# Designing a nanobody against Bacteroidales superoxide dismutase

The target is superoxide dismutase from Bacteroidales.

Target sequence: MKFLATEQEIARADWTNKQSVLEAEARLVYTLYSEGTIREIYFTEEHDAILILETQSKEECLQILSTFPLVRGKLIRFDVKELLPYTGFQRLFKDHSTED

Starting nanobody, numbered sequentially along the chain: QVQLQESGGGLVQPGGSLRLSCAASGRTSSIEKMSWFRQAPGKEREFVAVAYIVIDFIFYADSVQGRFTVSRDDAKNTVYLQMNSLKPEDTAVYYCAIKTNGRSTSTYDYWGQGTQVTVSA

Folding the sequences together gives this model.
């Protein structure tokens, strides 16, 4: 199953002196990216992280994200949505079995 | 190349226990995660558990949470599934699967042949 995880701000988060937490985050993300649990990763122009993940369930995805150093430190949270296959092309090749 | 061999299946009574093994051989240095799946007759293959080796994280399907435990012996390149409080609905062929380092589109690179677990009165 594929998931879109979008970084969300936490109000009143304190970002001072977070070098070690940022390095730990980058190392965990590198590991998950290199073995393919994270399929894609980007920043928006606002520097919010965007992740595409592949896991067996949404619960697995949420638990993995909960291990992220920035999430554990209450500096960020993730909004998580399941991604489904794009079906819009089917409109070009309509199934006539339901229409006469 | 990596070869997987499951073992430890068999016939057991309800409430009993079994320990499955998945032994990896060949070029095993790049194993990054390993999963157990199962398939009952006439059903789709279902996820049982996953061990993320490098990040040291284990996740279980709801149906087995609290009854099944994954453990590993890195010296033997072997992962175990301890199955306790077995129920008839746990009857299936159990497969192990591994992902090695790499960015293939497949979730798992290698699969074992499976071992039969039968839970019946």
């Amino acid at each position: 199953m594929k998931f879109l995880a979008t970084e969300q701000e936490i109000a009143r988060a304190d970002w001072t002196n977070k070098q070690s937490v940022l390095e730990a985050e980058a190392r965990l993300v590198y590991t998950l990216y290199s073995e393919g649990t994270i399929r894609e990763i980007y920043f928006t122009e606002e520097h919010d992280a965007i992740l595409i993940l592949e896991t067996q369930s949404k619960e697995e995805c949420l638990q993995i994200l909960s291990t992220f150093p920035l999430v554990r430190g209450k500096l960020i949270r993730f909004d998580v949505k399941e991604l489904l296959p794009y079906t819009g092309f089917q409109r070009l090749f309509k199934d006539h079995s339901t229409e006469d | 190349q990596v070869q997987l061999q499951e073992s430890g299946g068999g016939l057991v009574q309800p409430g009993g226990s079994l320990r499955l093994s998945c032994a990896a051989s060949g070029r095993t240095s790049s194993i990054e995660k390993m999963s157990w799946f199962r398939q009952a007759p006439g059903k789709e293959r279902e996820f049982v558990a996953v061990a993320y080796i490098v990040i040291d994280f284990i996740f279980y399907a709801d149906s087995v949470q609290g009854r099944f435990t994954v453990s590993r012996d890195d010296a033997k390149n072997t992962v175990y599934l301890q199955m306790n409080s077995l129920k008839p609905e746990d009857t299936a062929v159990y497969y192990c699967a591994i992902k090695t380092n790499g960015r293939s589109t497949s979730t798992y690179d290698y699969w074992g042949q499976g071992t039969q677990v039968t839970v019946s009165a």

All structures and binding effects here are model predictions, and experiments might show something different.

## Side chains of CDR3 and CDR2

Trial 1 makes the replacement Arg103Leu in CDR3. This variant should bind less tightly than its parent, the best design so far, which here is the starting nanobody. Arg103 packs against target Tyr33 and hydrogen-bonds to the backbone of target Tyr33, Ile38 and Arg39. Leucine's side chain cannot make such bonds, which may explain the loss, although the variant has no reliable modelled pose.

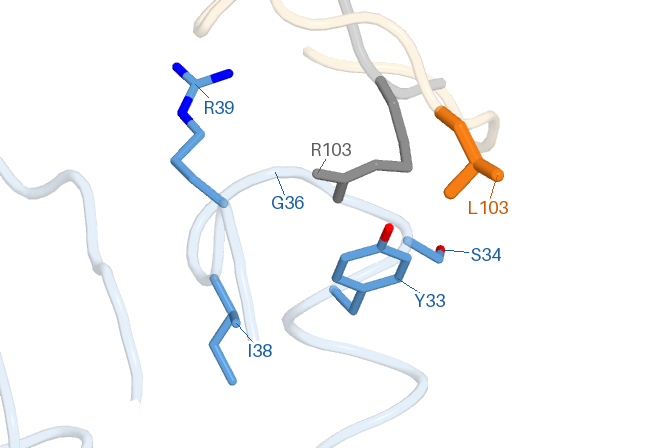
Arg103Leu near target Tyr33, Ile38 and Arg39, with the old side chain in gray, the new one in orange and target residues in blue. These views use one predicted model apiece and draw its polar contacts as dashes; the text follows the consensus of the predictions, so the two can differ.

In trial 2, Tyr52Leu in CDR2 is predicted to reduce affinity greatly. Tyr52 lies against target Leu32, Thr37 and Ile64 and hydrogen-bonds to target Glu60. The variant cannot be placed with confidence, but leucine lacks both the broad ring and the hydroxyl that seem to suit this partly nonpolar, partly acidic site.

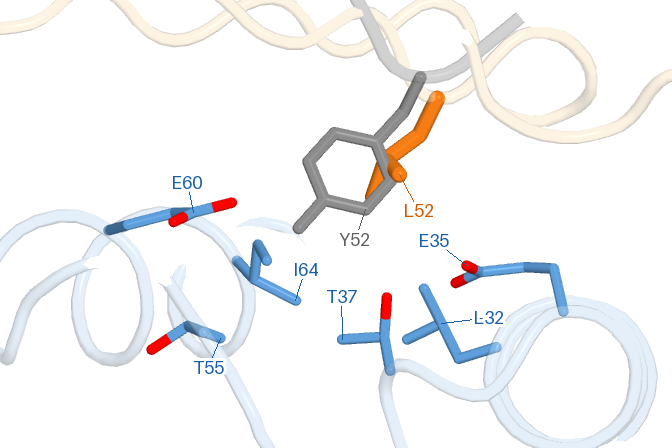
Tyr52Leu with target Leu32, Thr37, Glu60 and Ile64.

Trial 3 combines Asn101Gly and Gly102Arg, and predicted affinity goes down. Binder position 101 only grazes the target with either residue. Gly102, however, forms a backbone-to-backbone hydrogen bond with target Ser34, which dwindles to a faint contact with arginine. That is a plausible cause, though this trial cannot separate the replacements.

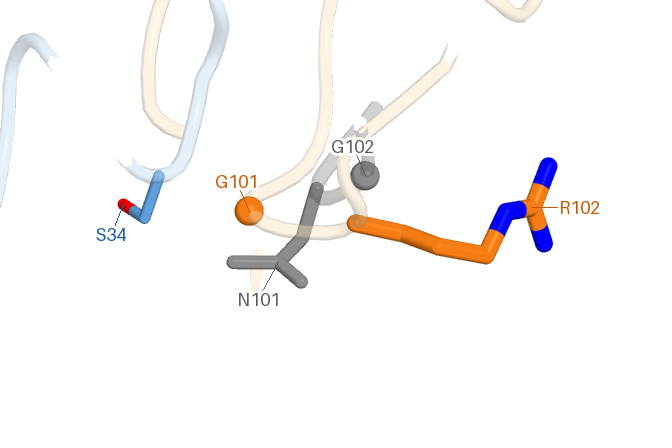
Asn101Gly and Gly102Arg beside target Ser34.

## Around target Ser34 and Glu35

Trial 4 introduces Glu32His in CDR1, and the variant should bind more tightly than the parent. Glu32 packs against target Glu35 and hydrogen-bonds to its backbone; histidine keeps only the packing. Removing a negative charge beside an acidic target residue probably outweighs the lost bond. This variant becomes the parent.

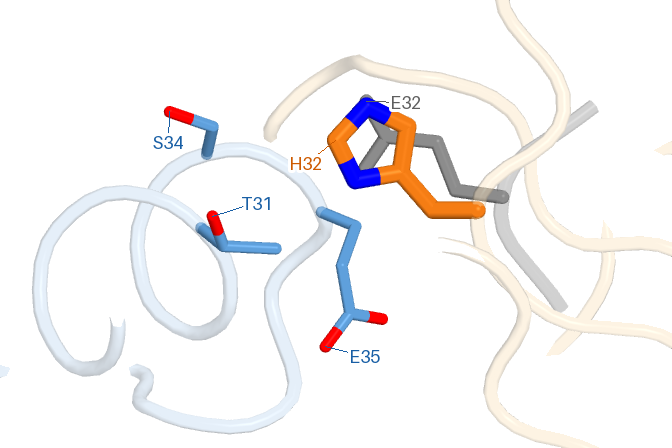
Glu32His near target Thr31, Ser34 and Glu35.

In trial 5, Gly102Arg alone is predicted to reduce affinity sharply, and no dependable pose emerges. Glycine takes up little room and allows backbone angles that other residues disfavor. Either property could be what lets the loop bond to target Ser34.

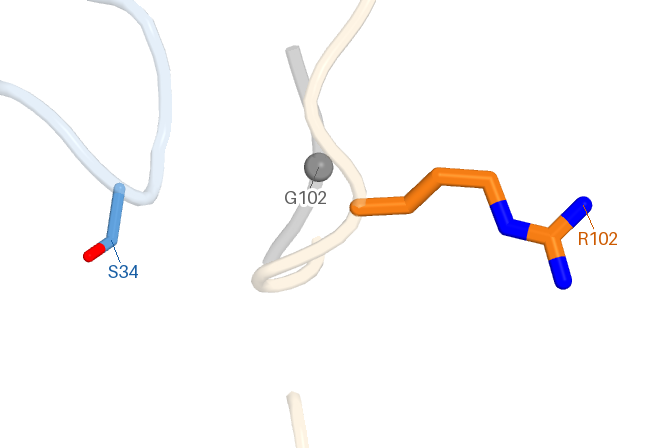
Gly102Arg beside target Ser34.

Under His32Asn, in trial 6, predicted affinity holds about steady. Asparagine rests against target Glu35 as histidine does, suggesting that shedding the acid matters more than having a ring. The parent keeps His32.

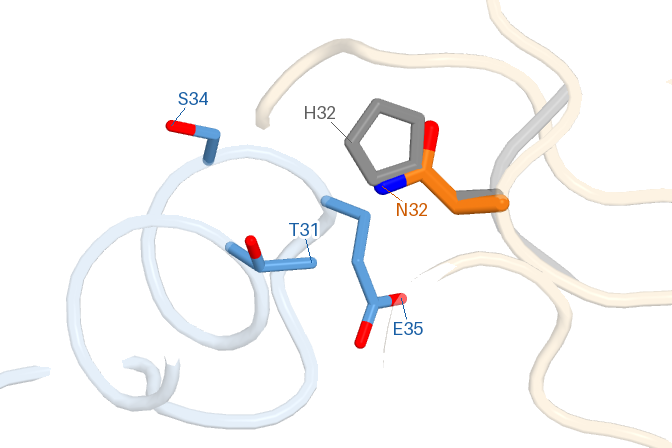
His32Asn near target Thr31, Ser34 and Glu35.

## The target's Tyr33 to Arg39 segment

Trial 7 tests Arg103Leu on the His32 parent, and the variant should bind less tightly. Leucine packs against target Tyr33 and Ser34 but makes none of arginine's hydrogen bonds to the target backbone. Binder Asp62 also comes near the like charge of target Glu59. Nonpolar contact alone seems a poor substitute for arginine's polar tip.

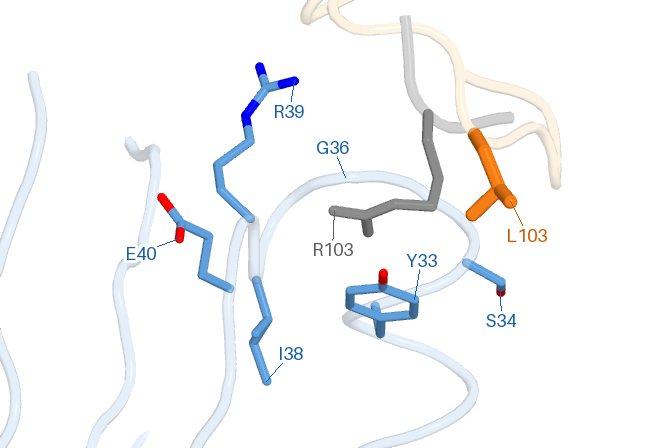
Arg103Leu with target Tyr33, Ser34, Ile38 and Arg39.

In trial 8, Thr105Ser is predicted to enhance affinity. Both residues make a backbone hydrogen bond to target Arg39, but with serine present, binder Arg103 also packs against target Ser34. Losing threonine's methyl group may let CDR3 settle more closely. Ser105 joins His32 in the parent.

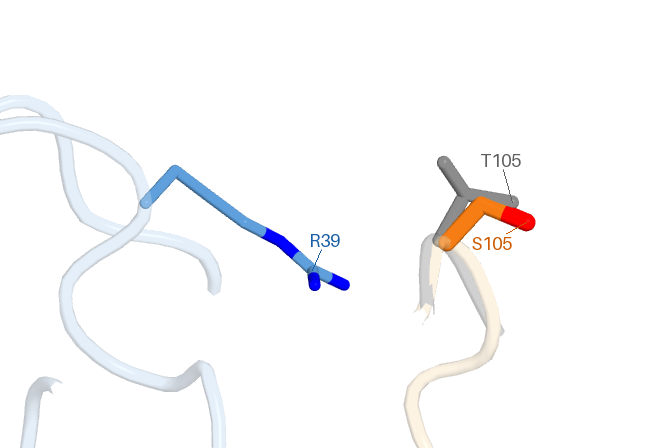
Thr105Ser beside target Arg39.

Trial 9 applies Gly102Arg to this new parent, and predicted affinity falls steeply. The pose is again uncertain, so the fate of the bond to target Ser34 is unknown. Serine at binder position 105 apparently does not make arginine acceptable here.

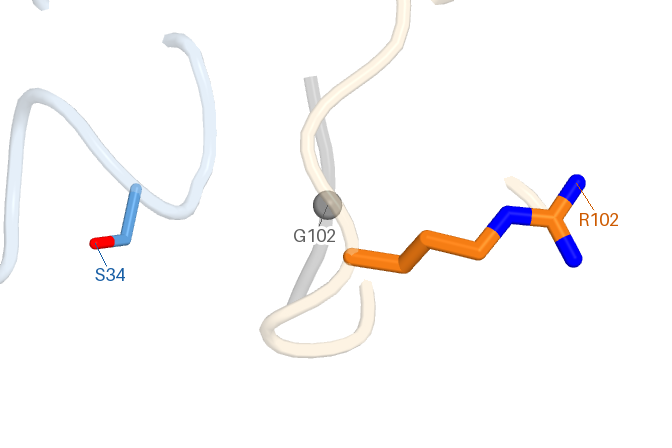
Gly102Arg next to target Ser34.

Trial 10 pairs Tyr52Thr with Gly102Thr, and the variant should bind far less tightly. There is no trustworthy pose, and neither replacement is isolated. Threonine is probably too short to span from target Leu32 to Glu60 as Tyr52 does, while its branched side chain could restrict the backbone at binder position 102.

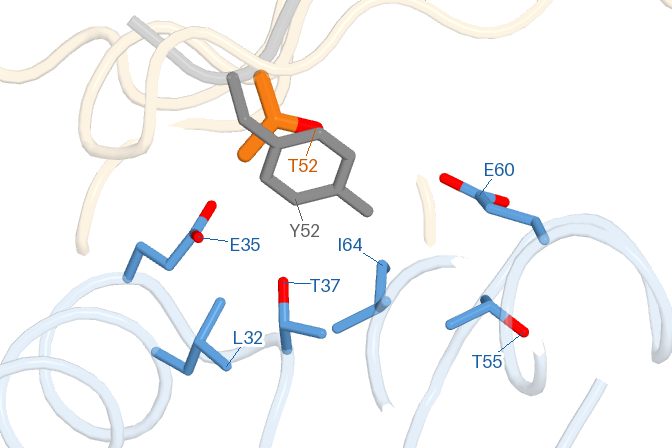
Tyr52Thr with target Leu32, Thr37, Glu60 and Ile64.

## CDR1 and the other binding loops

In trial 11, His32Arg with Met34Val is predicted to enhance affinity. Arg32 keeps the packing against target Glu35, and binder Lys33 now packs there too, while binder Lys99 draws away. Neither Met34 nor Val34 makes a steady target contact. A positive charge near the glutamate could help, as could an indirect effect of valine on the loop, so the credit cannot be assigned. Both replacements enter the parent.

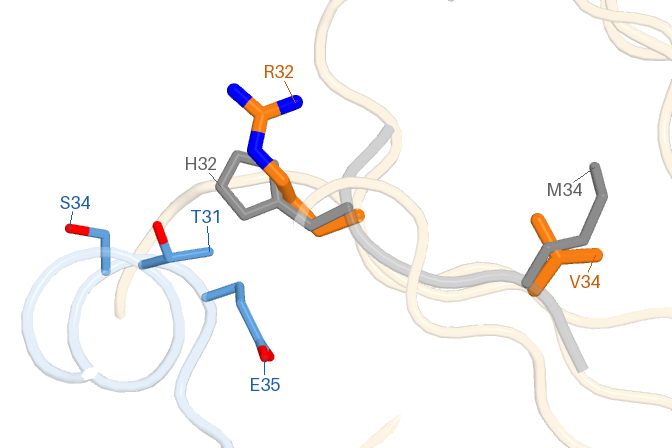
His32Arg and Met34Val, shown with target Thr31, Ser34 and Glu35.

Under Val50Asn and Gly102Arg, in trial 12, predicted affinity drops sharply. Asn50 hydrogen-bonds to target Glu60, which valine only brushes, but Arg102 loses the backbone bond to target Ser34. Other contacts shift, with binder Tyr52 leaving target Leu32 and binder Phe37 leaving target Gln56. Given the earlier results for Gly102Arg, this trial says little about Asn50 itself.

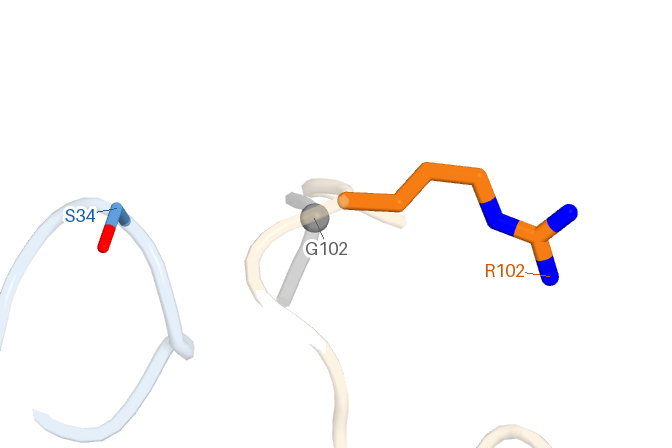
Gly102Arg near target Ser34.

Trial 13 makes Gly102Arg alone in the same parent, and the variant should bind much less tightly. Arginine retains only a glancing contact with target Ser34, without the backbone bond. This replacement is thus sufficient for a large predicted loss even without Val50Asn.

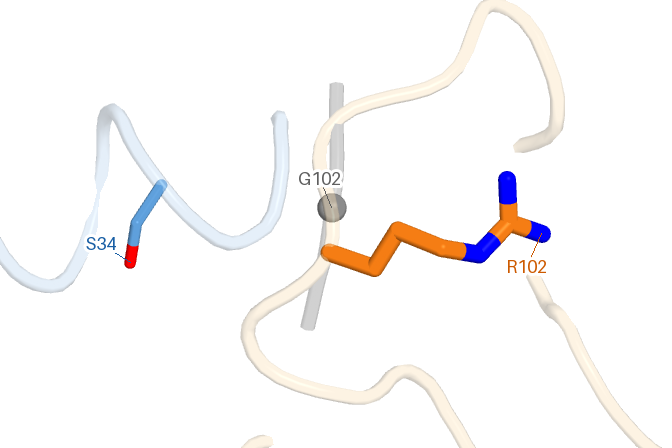
Gly102Arg and target Ser34.

## Along the CDR3 loop

In trial 14, Lys99Leu with Ser105Leu is predicted to reduce affinity greatly. Binder position 99 skims target Glu35 before and after, while Leu105 loses the backbone bond to target Arg39. Binder Gly102 also loses its bond to target Ser34, and the packing of binder Lys33 on target Glu35 and binder Tyr52 on target Leu32 disappears. The pair appears to unseat the loop, with each replacement's share unknown.

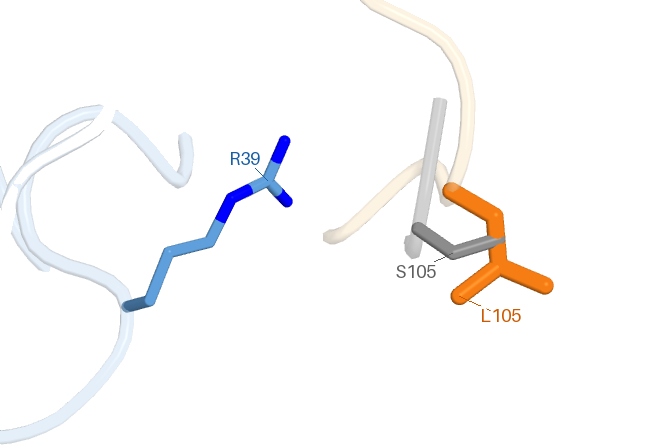
Ser105Leu beside target Arg39.

Under Asn101Gly alone, in trial 15, predicted affinity goes down. Asparagine lightly touches target Ser34 and Glu35, and glycine only Ser34. So small a contact change hardly explains the result; consecutive glycines may leave the loop too flexible.

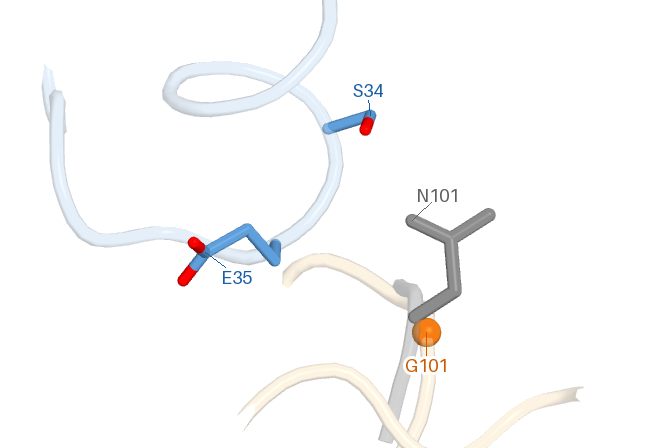
Asn101Gly near target Ser34 and Glu35.

Trial 16 combines Lys99Arg and Gly102Arg, and the variant should bind far less tightly. Arg99 packs against target Glu35 and bonds to its backbone, but also approaches the positive charge of target Arg39. Arg102 trades the bond to target Ser34 for packing on target Tyr33 and Arg39 and a bond to the latter's backbone. Meanwhile, binder Arg103 loses its hold on target Tyr33. The new contacts apparently cannot repay those they displace.

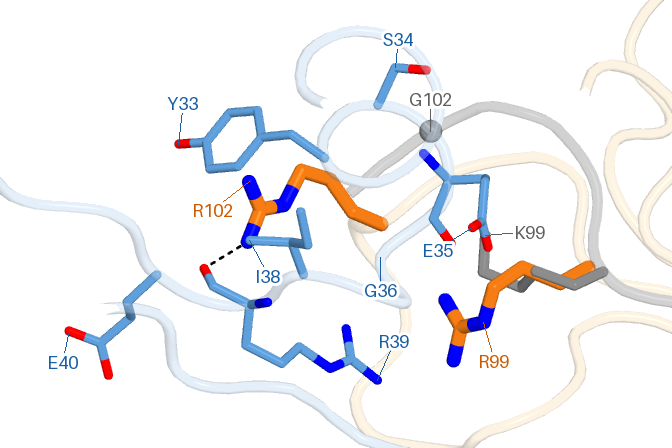
Lys99Arg and Gly102Arg with target Tyr33, Ser34, Glu35 and Arg39.

In trial 17, Lys99Tyr is predicted to reduce affinity severely. Tyrosine reaches target Glu35, Gly36 and Arg39, but only lightly. As in trial 14, binder Lys33, Tyr52 and Gly102 lose their respective contacts with target Glu35, Leu32 and Ser34. Although Lys99 scarcely meets the target, it may help position the residues that do.

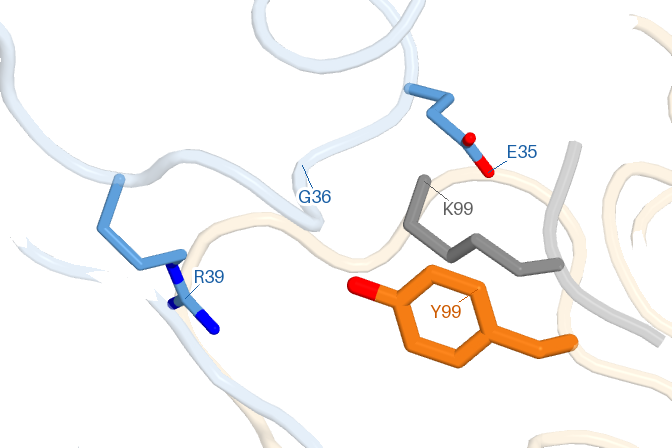
Lys99Tyr near target Glu35, Gly36 and Arg39.

## The target's helices and the adjoining loop

Under Phe57Ala in CDR2, in trial 18, predicted affinity falls a long way. Phenylalanine covers target Gln63, Ile64 and Thr67 on a helix, whereas alanine makes no lasting contact. Binder Phe59 shifts from target Glu59 toward Ile64, and binder Ile55 leaves target Thr31. The ring probably both buries helix surface and steadies its neighbors.

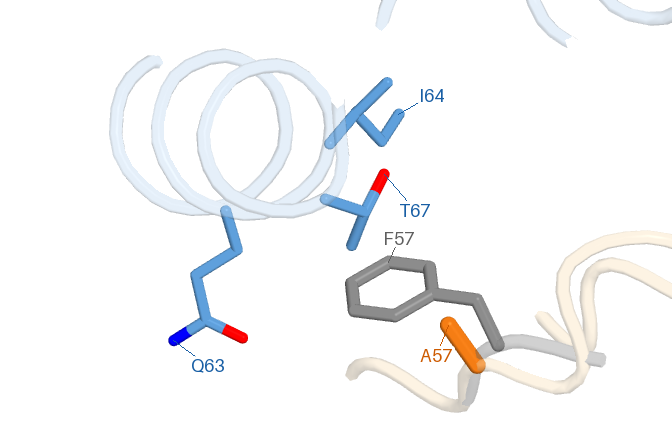
Phe57Ala with target Gln63, Ile64 and Thr67.

Trial 19 makes Lys99Thr, and the variant should bind less tightly than the parent. Threonine, like lysine, just grazes target Glu35. Binder Tyr108 gains a hydrogen bond to target Gln56 and binder Ile55 gains packing on target Leu32, but binder Tyr52 leaves Leu32. The backbone bonds from binder Gly102 and Ser105 to target Ser34 and Arg39 are also lost. Since a small residue disturbs the loop as a large one does, lysine's particular shape or charge seems to matter.

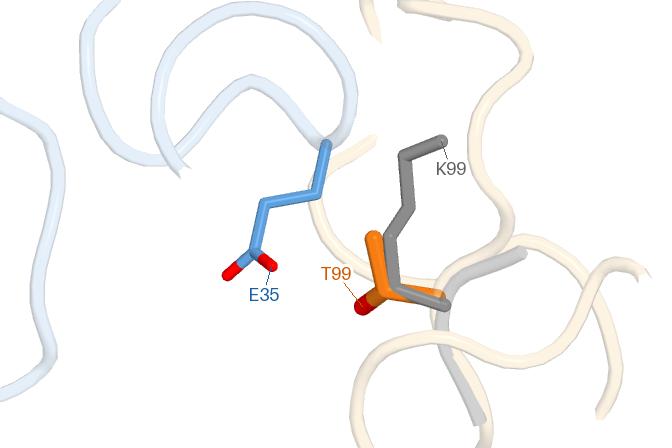
Lys99Thr beside target Glu35.

## What the target asks of a binder

The best design overall comes from trial 11 and differs from the start by Glu32Arg, Met34Val and Thr105Ser. It is predicted to bind much more tightly than the starting nanobody, and its interface is modelled with confidence.

Final sequence: QVQLQESGGGLVQPGGSLRLSCAASGRTSSIRKVSWFRQAPGKEREFVAVAYIVIDFIFYADSVQGRFTVSRDDAKNTVYLQMNSLKPEDTAVYYCAIKTNGRSSSTYDYWGQGTQVTVSA

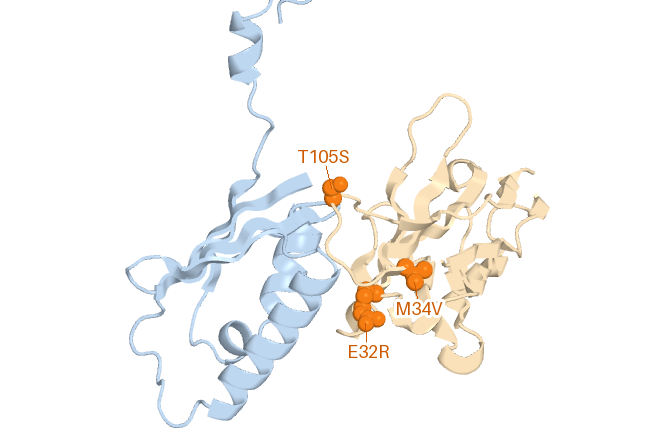
The final complex, with the target in pale blue, the binder in pale orange and side chains that differ from the start as orange spheres.

On the target's helices, the predictions favor large aromatic side chains. Binder Tyr52 spans target Leu32, Thr37 and Ile64 while bonding to Glu60, and binder Phe57 covers target Gln63, Ile64 and Thr67. Binder Val54, Ile55 and Phe59 extend this packing, and framework Phe37 and Phe47 meet target Gln56, though none of these was varied.

Along target Tyr33 to Arg39, the predictions favor a CDR3 that preserves its backbone hydrogen bonds. That means glycine at binder position 102, arginine at 103 and a small serine at 105, with Ser104 also bonding to target Arg39. Lys99 and Asn101 are best kept despite their slight contact. Beside target Glu35, binder position 32 fares better with a neutral polar residue than with glutamate, and arginine is favored there in combination with Val34.

The changes to avoid, on these predictions, are an acid facing target Glu35, smaller side chains in place of binder Tyr52 or Phe57, leucine in place of binder Arg103, and added bulk at binder position 102, even when it brings new contacts.